The target is the Activator of Hsp90 ATPase homologue 1/2-like C-terminal domain-containing protein from Actinomycetes.

Target sequence: MTDGTLETIDGRPALRFERTLAHSVERVWRAVSVPAELERWFPAAAEWTPATGETFEAYGATGEVIEVDAPHRLAWTFGGERYSFDLTAEGDGCRLIFIHVFGDRAIAAQTAAGWETYFARLEPHLAGGFLSEAEAHGSWDRWEELHERYAERFGVDPTPGRQFLEAQRAGQ

Starting nanobody, numbered sequentially along the chain: EVQLVESGGGLVQPGRSLTLSCAASGFFIGNAVMGWYRQAPGKQRELVAAIWGSSITYADSVKGRFTISRDNAKNSIYLQMNSLRPEDTALYYCAAANYIFWRSYWGQGTQVTVSS

Folding the sequences together gives this model.
Amino acid sequence: MTDGTLETIDGRPALRFERTLAHSVERVWRAVSVPAELERWFPAAAEWTPATGETFEAYGATGEVIEVDAPHRLAWTFGGERYSFDLTAEGDGCRLIFIHVFGDRAIAAQTAAGWETYFARLEPHLAGGFLSEAEAHGSWDRWEELHERYAERFGVDPTPGRQFLEAQRAGQ
Amino acid sequence: EVQLVESGGGLVQPGRSLTLSCAASGFFIGNAVMGWYRQAPGKQRELVAAIWGSSITYADSVKGRFTISRDNAKNSIYLQMNSLRPEDTALYYCAAANYIFWRSYWGQGTQVTVSS
Repeated sequence: MTDGTLETIDGRPALRFERTLAHSVERVWRAVSVPAELERWFPAAAEWTPATGETFEAYGATGEVIEVDAPHRLAWTFGGERYSFDLTAEGDGCRLIFIHVFGDRAIAAQTAAGWETYFARLEPHLAGGFLSEAEAHGSWDRWEELHERYAERFGVDPTPGRQFLEAQRAGQ
Repeated sequence: EVQLVESGGGLVQPGRSLTLSCAASGFFIGNAVMGWYRQAPGKQRELVAAIWGSSITYADSVKGRFTISRDNAKNSIYLQMNSLRPEDTALYYCAAANYIFWRSYWGQGTQVTVSS
């Protein structure tokens, strides 16, 4: 399991996460593509049957599926940002690569902390369990720790992420 | 594209009331800590009220006078401001801390001026 990296893809900031999972490619494919499974671990579940060119709605906005090569690749756009899963067999398990291409490097650290906390929910889900959002971010203490580490690693001003966290805690 | 649009500001006399509105688009407000902030000239921006789920928080200076509320069907929040005082004069911002995207969004602000 490796920390996320900040990269540049087509001139835009991008986060890359890699996971080695002790589950088959086919099992992991269902977890990343089926709405009922996404609802248990991923931050958003679109009402879709993924097919290239299909549009979907989430949060009052429209997205588009841009590539489907089951059970290996799913890519989509939403809100002007691009996301992809790439799955390859690795022994009896699966190597998963997730890439999020976004527009503002200034939010890279908080975005990385967010993805880390959601990916912590994937393995429990695959094993037939459930890790809640609150457990994954540790009442925001775990998210805060991840955010500060990513801000230092990426050389990103931590102020936007700290302001986000302050607002989250004010509502609790 | 995420947008927060405030309305309802204006000039009012002390002791009167105003209702501010904030309409959100590009996300569901139930996925965010929604809040009202204000900034008076020469001052730092400060939290006025926040709402998330069934939880509500108010700044001490507005407790008992201001009420935040939410309408999920209109994807909007409101701030009912009663017993307004000159020190409530500020630019009022709607803000969202969206925990799905781990980002804060801000509106452009609506001016509230309380003077005789």

All structures and binding effects described here are predicted by computer; none is measured in a laboratory.

## Mutant 1: Y99W

Problem: The starting nanobody, our first working design, has no reliable placement on the target, so its Tyr99 in CDR3 has no known partners. What does the larger ring of Y99W do?

Solution: The modelled interaction gets weaker, and Tyr99 stays. The mutant cannot be placed reliably either, so no contacts explain the loss.

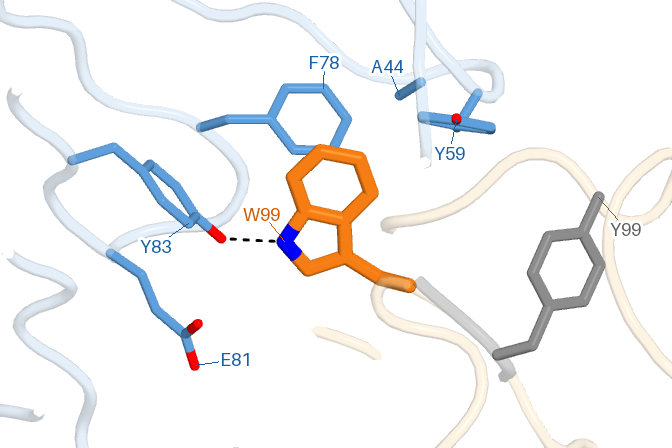
Y99W, with the old binder laid onto the new pose, shows the old side chain in gray, the new in orange, and target Ala44, Tyr59, Phe78, Glu81 and Tyr83 in blue. The close-ups each come from a single predicted structure, whose polar contacts are dashed; a bond that most other predictions lack is treated as absent in the text.

## Mutant 2: A50L

Problem: The binder's Ala50, in CDR2, likewise has no dependable contacts. Does a longer hydrophobic side chain, A50L, make a difference?

Solution: Predicted binding is about the same, so Ala50 remains. How the nanobody docks is still uncertain.

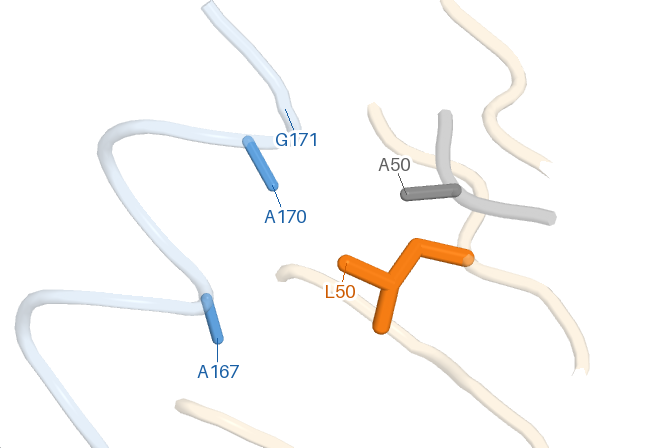
A50L is shown with target Ala167, Ala170 and Gly171.

## Mutant 3: W52Y

Problem: Trp52 is a bulky CDR2 residue whose partners are unresolved. What happens when W52Y substitutes a smaller aromatic ring?

Solution: The modelled interaction hardly changes, and the replacement is set aside. Exchanging one aromatic for another leaves the placement unsettled.

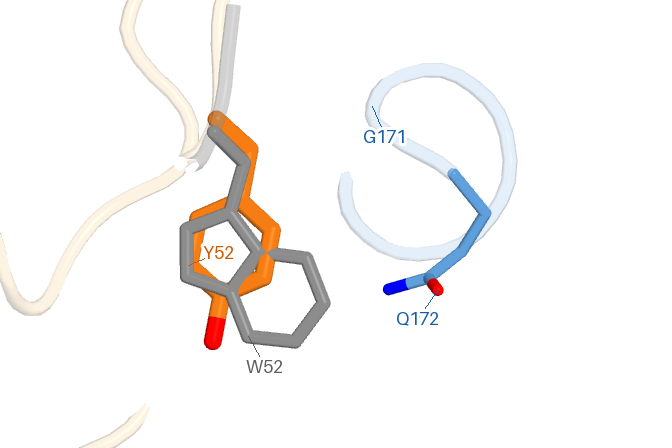
W52Y is shown with target Gly171 and Gln172.

## Mutant 4: G26P

Problem: Gly26 in CDR1 has no contacts we can trust. How does G26P, which trades the most flexible residue for the most constrained, fare?

Solution: The mutant is expected to bind about as well as the working design, which keeps Gly26. Restricting the backbone here brings no clear docking arrangement.

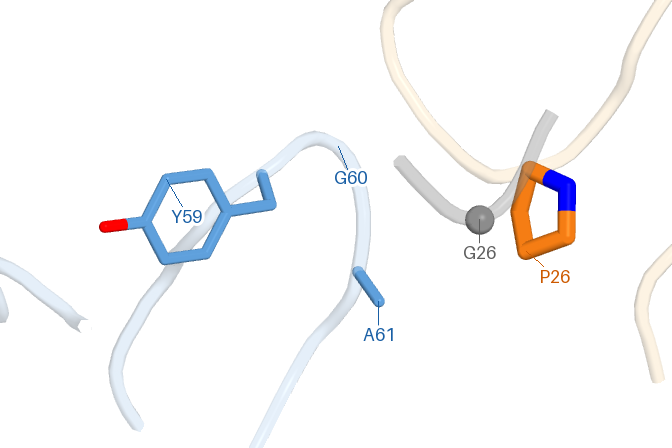
G26P appears with target Tyr59, Gly60 and Ala61.

## Mutant 5: R103N

Problem: Arg103 gives CDR3 a long, positively charged side chain, with no assignable partner. What follows when R103N makes it short and neutral?

Solution: This mutant is expected to be a weaker binder, so Arg103 stays. Charge or reach may matter, but neither structure is certain enough to tell.

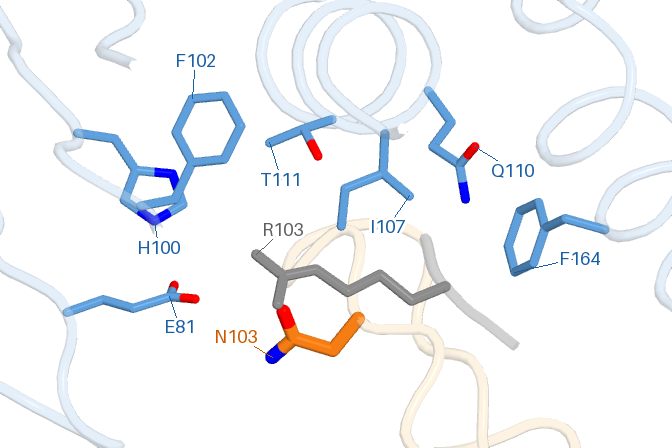
R103N appears with target residues including Glu81, Ile107 and Gln110.

## Mutant 6: W52G

Problem: The contacts of Trp52 in CDR2 remain undefined. What if W52G removes its side chain entirely?

Solution: The modelled interaction gets much stronger, and this mutant becomes the working design. The nanobody now has a credible position, with Gly52 just brushing target Gly171. Since glycine offers so little contact and tyrosine makes no difference, the likely explanation is that a large ring here obstructs the target's C-terminal end. Added backbone freedom may also help.

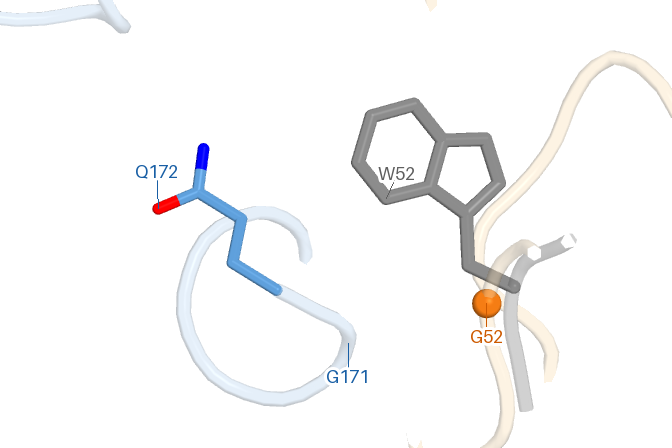
W52G is shown with target Gly171 and Gln172.

## Mutant 7: V33F

Problem: In the new working design, Val33 of CDR1 rests against Ala167, Gln168 and Gly171 on the target's C-terminal helix. How does enlarging it with V33F affect the fit?

Solution: A much weaker binder is expected, and Val33 is retained. The mutant no longer docks convincingly. Alanine and glycine let a partner come close to the helix backbone, probably leaving room for valine but not for a phenyl ring.

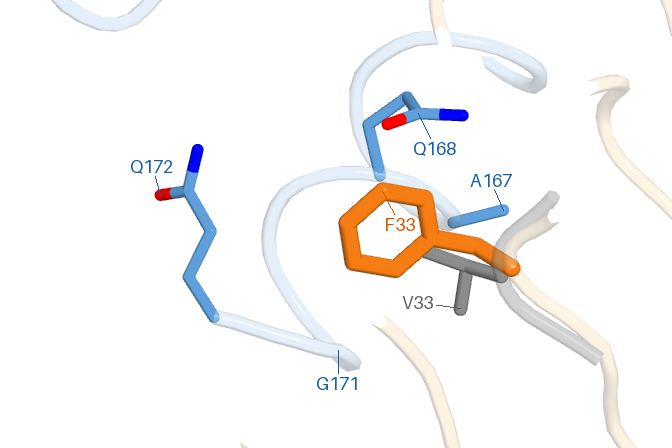
V33F, laid onto the earlier design's pose, is shown with target Ala167, Gln168, Gly171 and Gln172.

## Mutant 8: F28T

Problem: Phe28 in CDR1 forms a backbone-to-backbone hydrogen bond with target Tyr59. What does the small, polar side chain of F28T change?

Solution: The mutant is expected to be a stronger binder, and F28T joins the working design. Thr28 keeps the original bond, nestles against Tyr59 and adds hydrogen bonding to the backbone of target Tyr59 and Gly60. Its hydroxyl plausibly suits this loop because it can engage exposed peptide groups as phenylalanine's ring cannot.

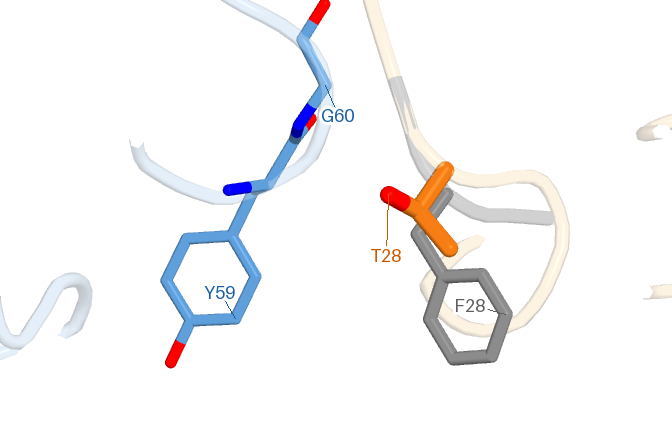
F28T appears with target Tyr59 and Gly60.

## Mutant 9: I100F

Problem: Ile100 in CDR3 lies against target Pro43. How does an aromatic replacement, I100F, compare?

Solution: The modelled interaction gets weaker, so Ile100 stays. Phe100 still meets Pro43 and also reaches target Tyr59, so the contacts alone do not explain the decline. Touching more of the target need not mean fitting it better.

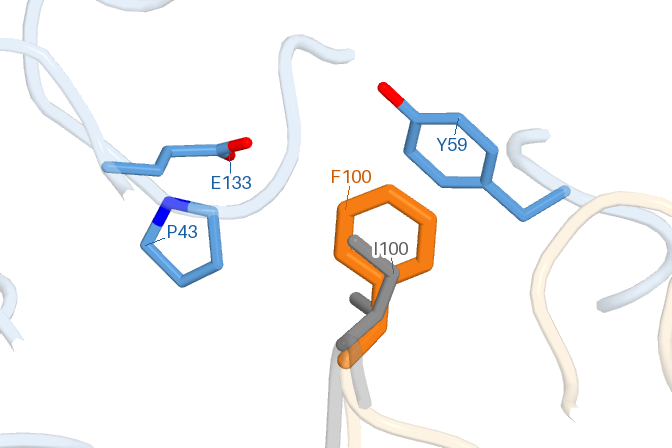
I100F is shown with target Pro43, Tyr59 and Glu133.

## Mutant 10: W102P

Problem: Trp102 in CDR3 sits among target Pro43, Thr111, Gly114, Trp115, Tyr118, Trp140, Trp143 and Phe164, while its backbone hydrogen-bonds to Gln110. What is the effect of W102P?

Solution: The mutant is expected to be a far weaker binder and is dropped. Its position on the target becomes uncertain. Tryptophan probably anchors the nanobody in this aromatic pocket, whereas proline cannot fill the space and may also distort the loop.

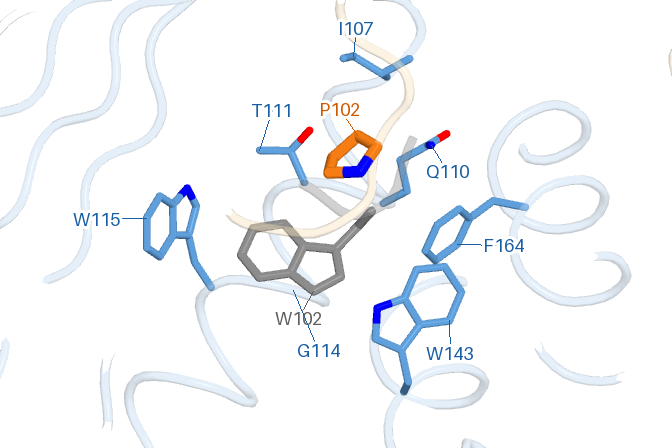
W102P appears with target residues including Gln110, Trp115, Trp143 and Phe164.

## Mutant 11: S55T

Problem: Ser55 in CDR2 touches target Gln172 and hydrogen-bonds to its backbone. Does the extra methyl group of S55T matter?

Solution: Predicted binding holds roughly level, and the working design keeps serine. Thr55 lies against target Gly171 and Gln172 but lacks the hydrogen bond, so added packing may offset the lost polar contact.

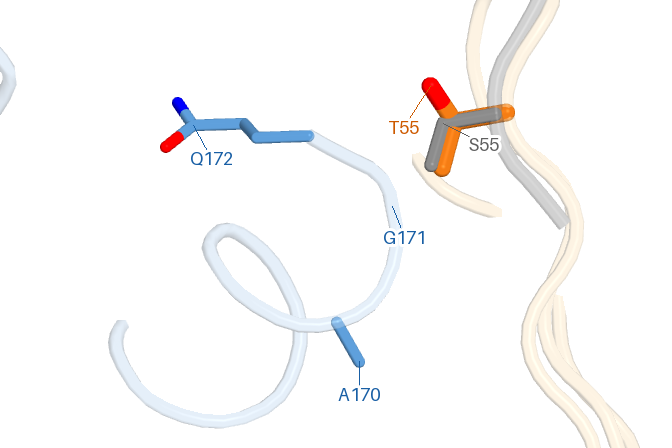
S55T is shown with target Ala170, Gly171 and Gln172.

## Mutant 12: A97F

Problem: Ala97 in CDR3 contacts target Phe164, Ala167 and Gln168, and its backbone hydrogen-bonds to Gln168. What happens when A97F puts a ring beside this helix?

Solution: The modelled interaction gets much weaker, and Ala97 stays. Phe97 preserves the hydrogen bond but stops packing against Gln168, while the binder's Ala50 loses target Ala170. That second loss suggests the ring shifts the nanobody against the helix.

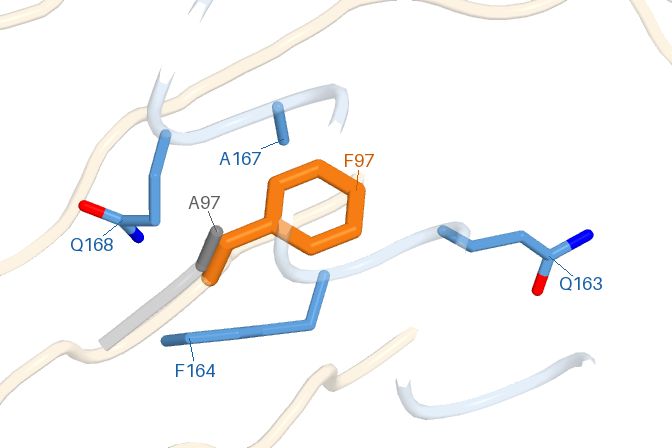
A97F appears with target Gln163, Phe164, Ala167 and Gln168.

## Mutant 13: A97I

Problem: With the binder's Ala97 still against target Phe164, Ala167 and Gln168, how does the branched, aliphatic replacement A97I fare?

Solution: It too is expected to give a much weaker binder, so alanine remains. Ile97 touches the same residues but loses the backbone hydrogen bond. The binder's Val33 also parts from target Ala167 and Gln168, and its Asn31 from target Tyr59. Both replacements point to a space too tight for a large side chain.

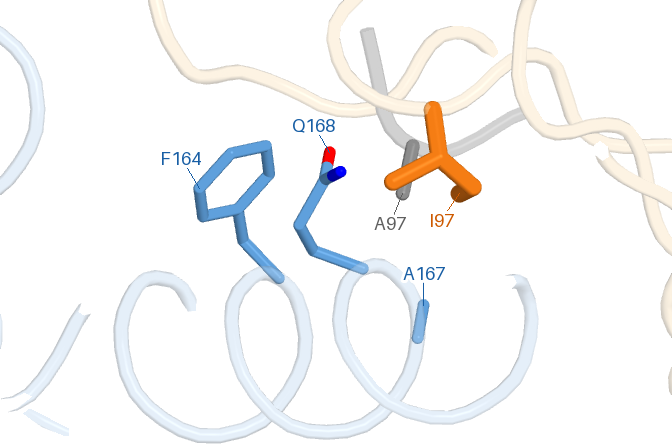
A97I is shown with target Phe164, Ala167 and Gln168.

## Mutant 14: N98Y

Problem: Asn98 in CDR3 only grazes target Phe164 and Gln168. What does the larger surface of N98Y do?

Solution: The modelled interaction is essentially unchanged, and Asn98 is kept. Tyr98 merely skims target Tyr59 and Phe164. The binder's Ser55, Ala97 and Ile100 lose their packing against target Gln172, Gln168 and Pro43, respectively, and the contacts do not reveal why this costs so little.

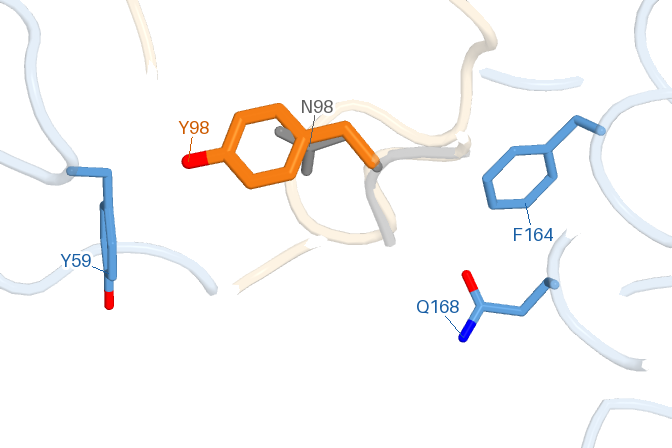
N98Y appears with target Tyr59, Phe164 and Gln168.

## Mutant 15: S104E

Problem: Ser104 in CDR3 makes only glancing contact with target Phe164. What comes of S104E, which adds length and a negative charge?

Solution: A far weaker binder is expected, so Ser104 stays. Glu104 presses against target Gln163 and Phe164, while the binder's Trp102 loses target Pro43. A carboxylate beside a hydrophobic ring may be costly to strip of water, and it may also disturb the nearby tryptophan.

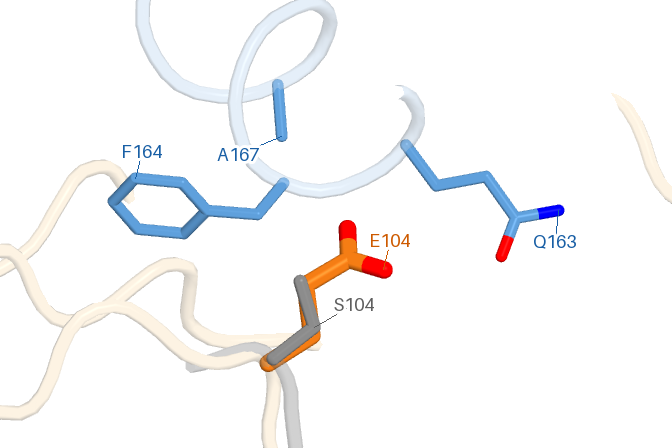
S104E is shown with target Gln163, Phe164 and Ala167.

## Mutant 16: R103T

Problem: In the working design, Arg103 of CDR3 forms a salt bridge with target Glu81 and leans on Ile107. How does the compact, neutral replacement R103T compare?

Solution: The modelled interaction gets much weaker, and arginine is retained. Thr103 hydrogen-bonds to target Gln110 but gives up both earlier partners. As with asparagine, a short neutral side chain probably lacks the reach and charge this site favors.

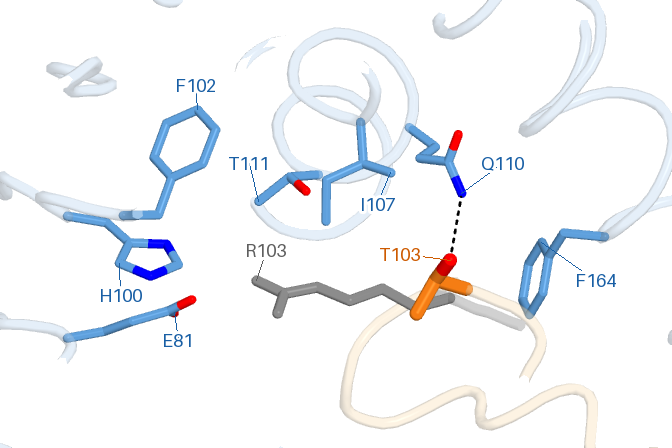
R103T appears with target residues including Glu81, Ile107 and Gln110.

## Mutant 17: F101D

Problem: Phe101 in CDR3 rests against target Phe78. What happens when F101D exchanges its ring for a short acidic side chain?

Solution: The mutant is expected to be a stronger binder and becomes the working design. Asp101 leaves Phe78 and only brushes target Thr111, so direct contacts do not account for the gain. Aspartate may be more comfortable facing water, or may favor a useful loop shape.

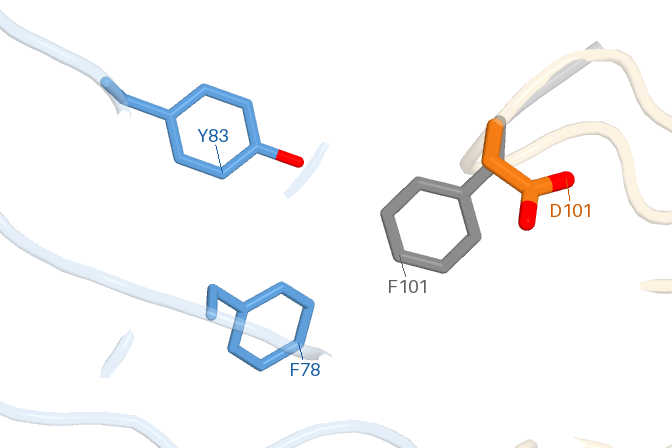
F101D is shown with target Phe78 and Tyr83.

## Mutant 18: R103K

Problem: The binder's Arg103 still pairs with target Glu81 and lies against Ile107. What does R103K, which keeps the positive charge, do?

Solution: The modelled interaction gets far weaker, so Arg103 stays. Lys103 preserves both the salt bridge and the Ile107 contact, but the binder's Tyr99 loses target Trp140. Charge alone therefore seems insufficient. Arginine's flat guanidinium group may hold CDR3 in a geometry that lysine, threonine and asparagine cannot reproduce.

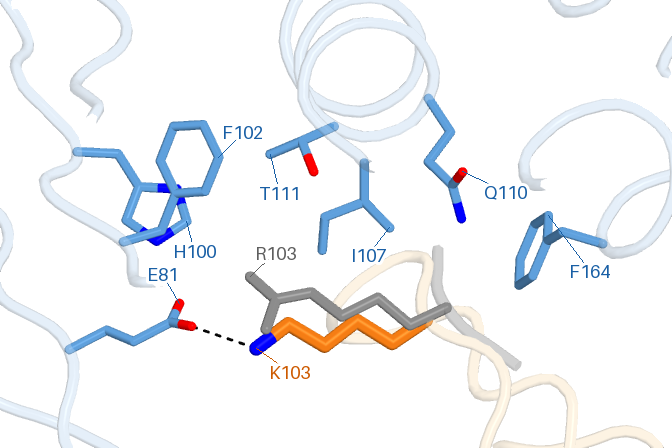
R103K appears with target residues including Glu81, His100, Phe102 and Ile107.

## What the target wants

The best design overall carries F28T/W52G/F101D. It is expected to be a much stronger binder than the starting nanobody, and its interface is predicted with confidence.

Final sequence: EVQLVESGGGLVQPGRSLTLSCAASGFTIGNAVMGWYRQAPGKQRELVAAIGGSSITYADSVKGRFTISRDNAKNSIYLQMNSLRPEDTALYYCAAANYIDWRSYWGQGTQVTVSS

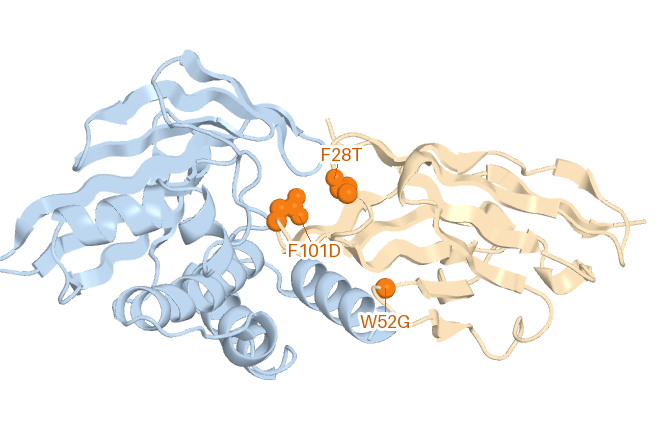
The whole final complex shows the target in pale blue and the binder in pale orange, with the side chains changed by F28T/W52G/F101D as orange spheres.

The predictions favor an interface built around CDR3. Binder position 102 calls for tryptophan, which fills the pocket lined by target Trp115, Tyr118 and Phe164. Position 103 calls for arginine, reaching target Glu81 and Ile107. Nearby, Tyr99 meets target Trp140, isoleucine is preferred to phenylalanine at binder position 100, and aspartate is preferred to phenylalanine at 101.

Along the target's C-terminal helix, the models favor compact binder residues: Val33, Gly52 and Ala97. The binder's Ala50 rests on target Ala170, while its Ser55 and Thr57 hydrogen-bond to the backbone of target Gln172 and Ala170, respectively. At binder position 28, threonine's small hydroxyl-bearing side chain suits the target loop at Tyr59 and Gly60.

The predictions argue against bulk at binder positions 33, 52 and 97, glutamate at 104, proline at 102, and even the conservative exchange of Arg103 for lysine. They favor a binder that puts its large ring in the pocket and keeps a low profile against the helix.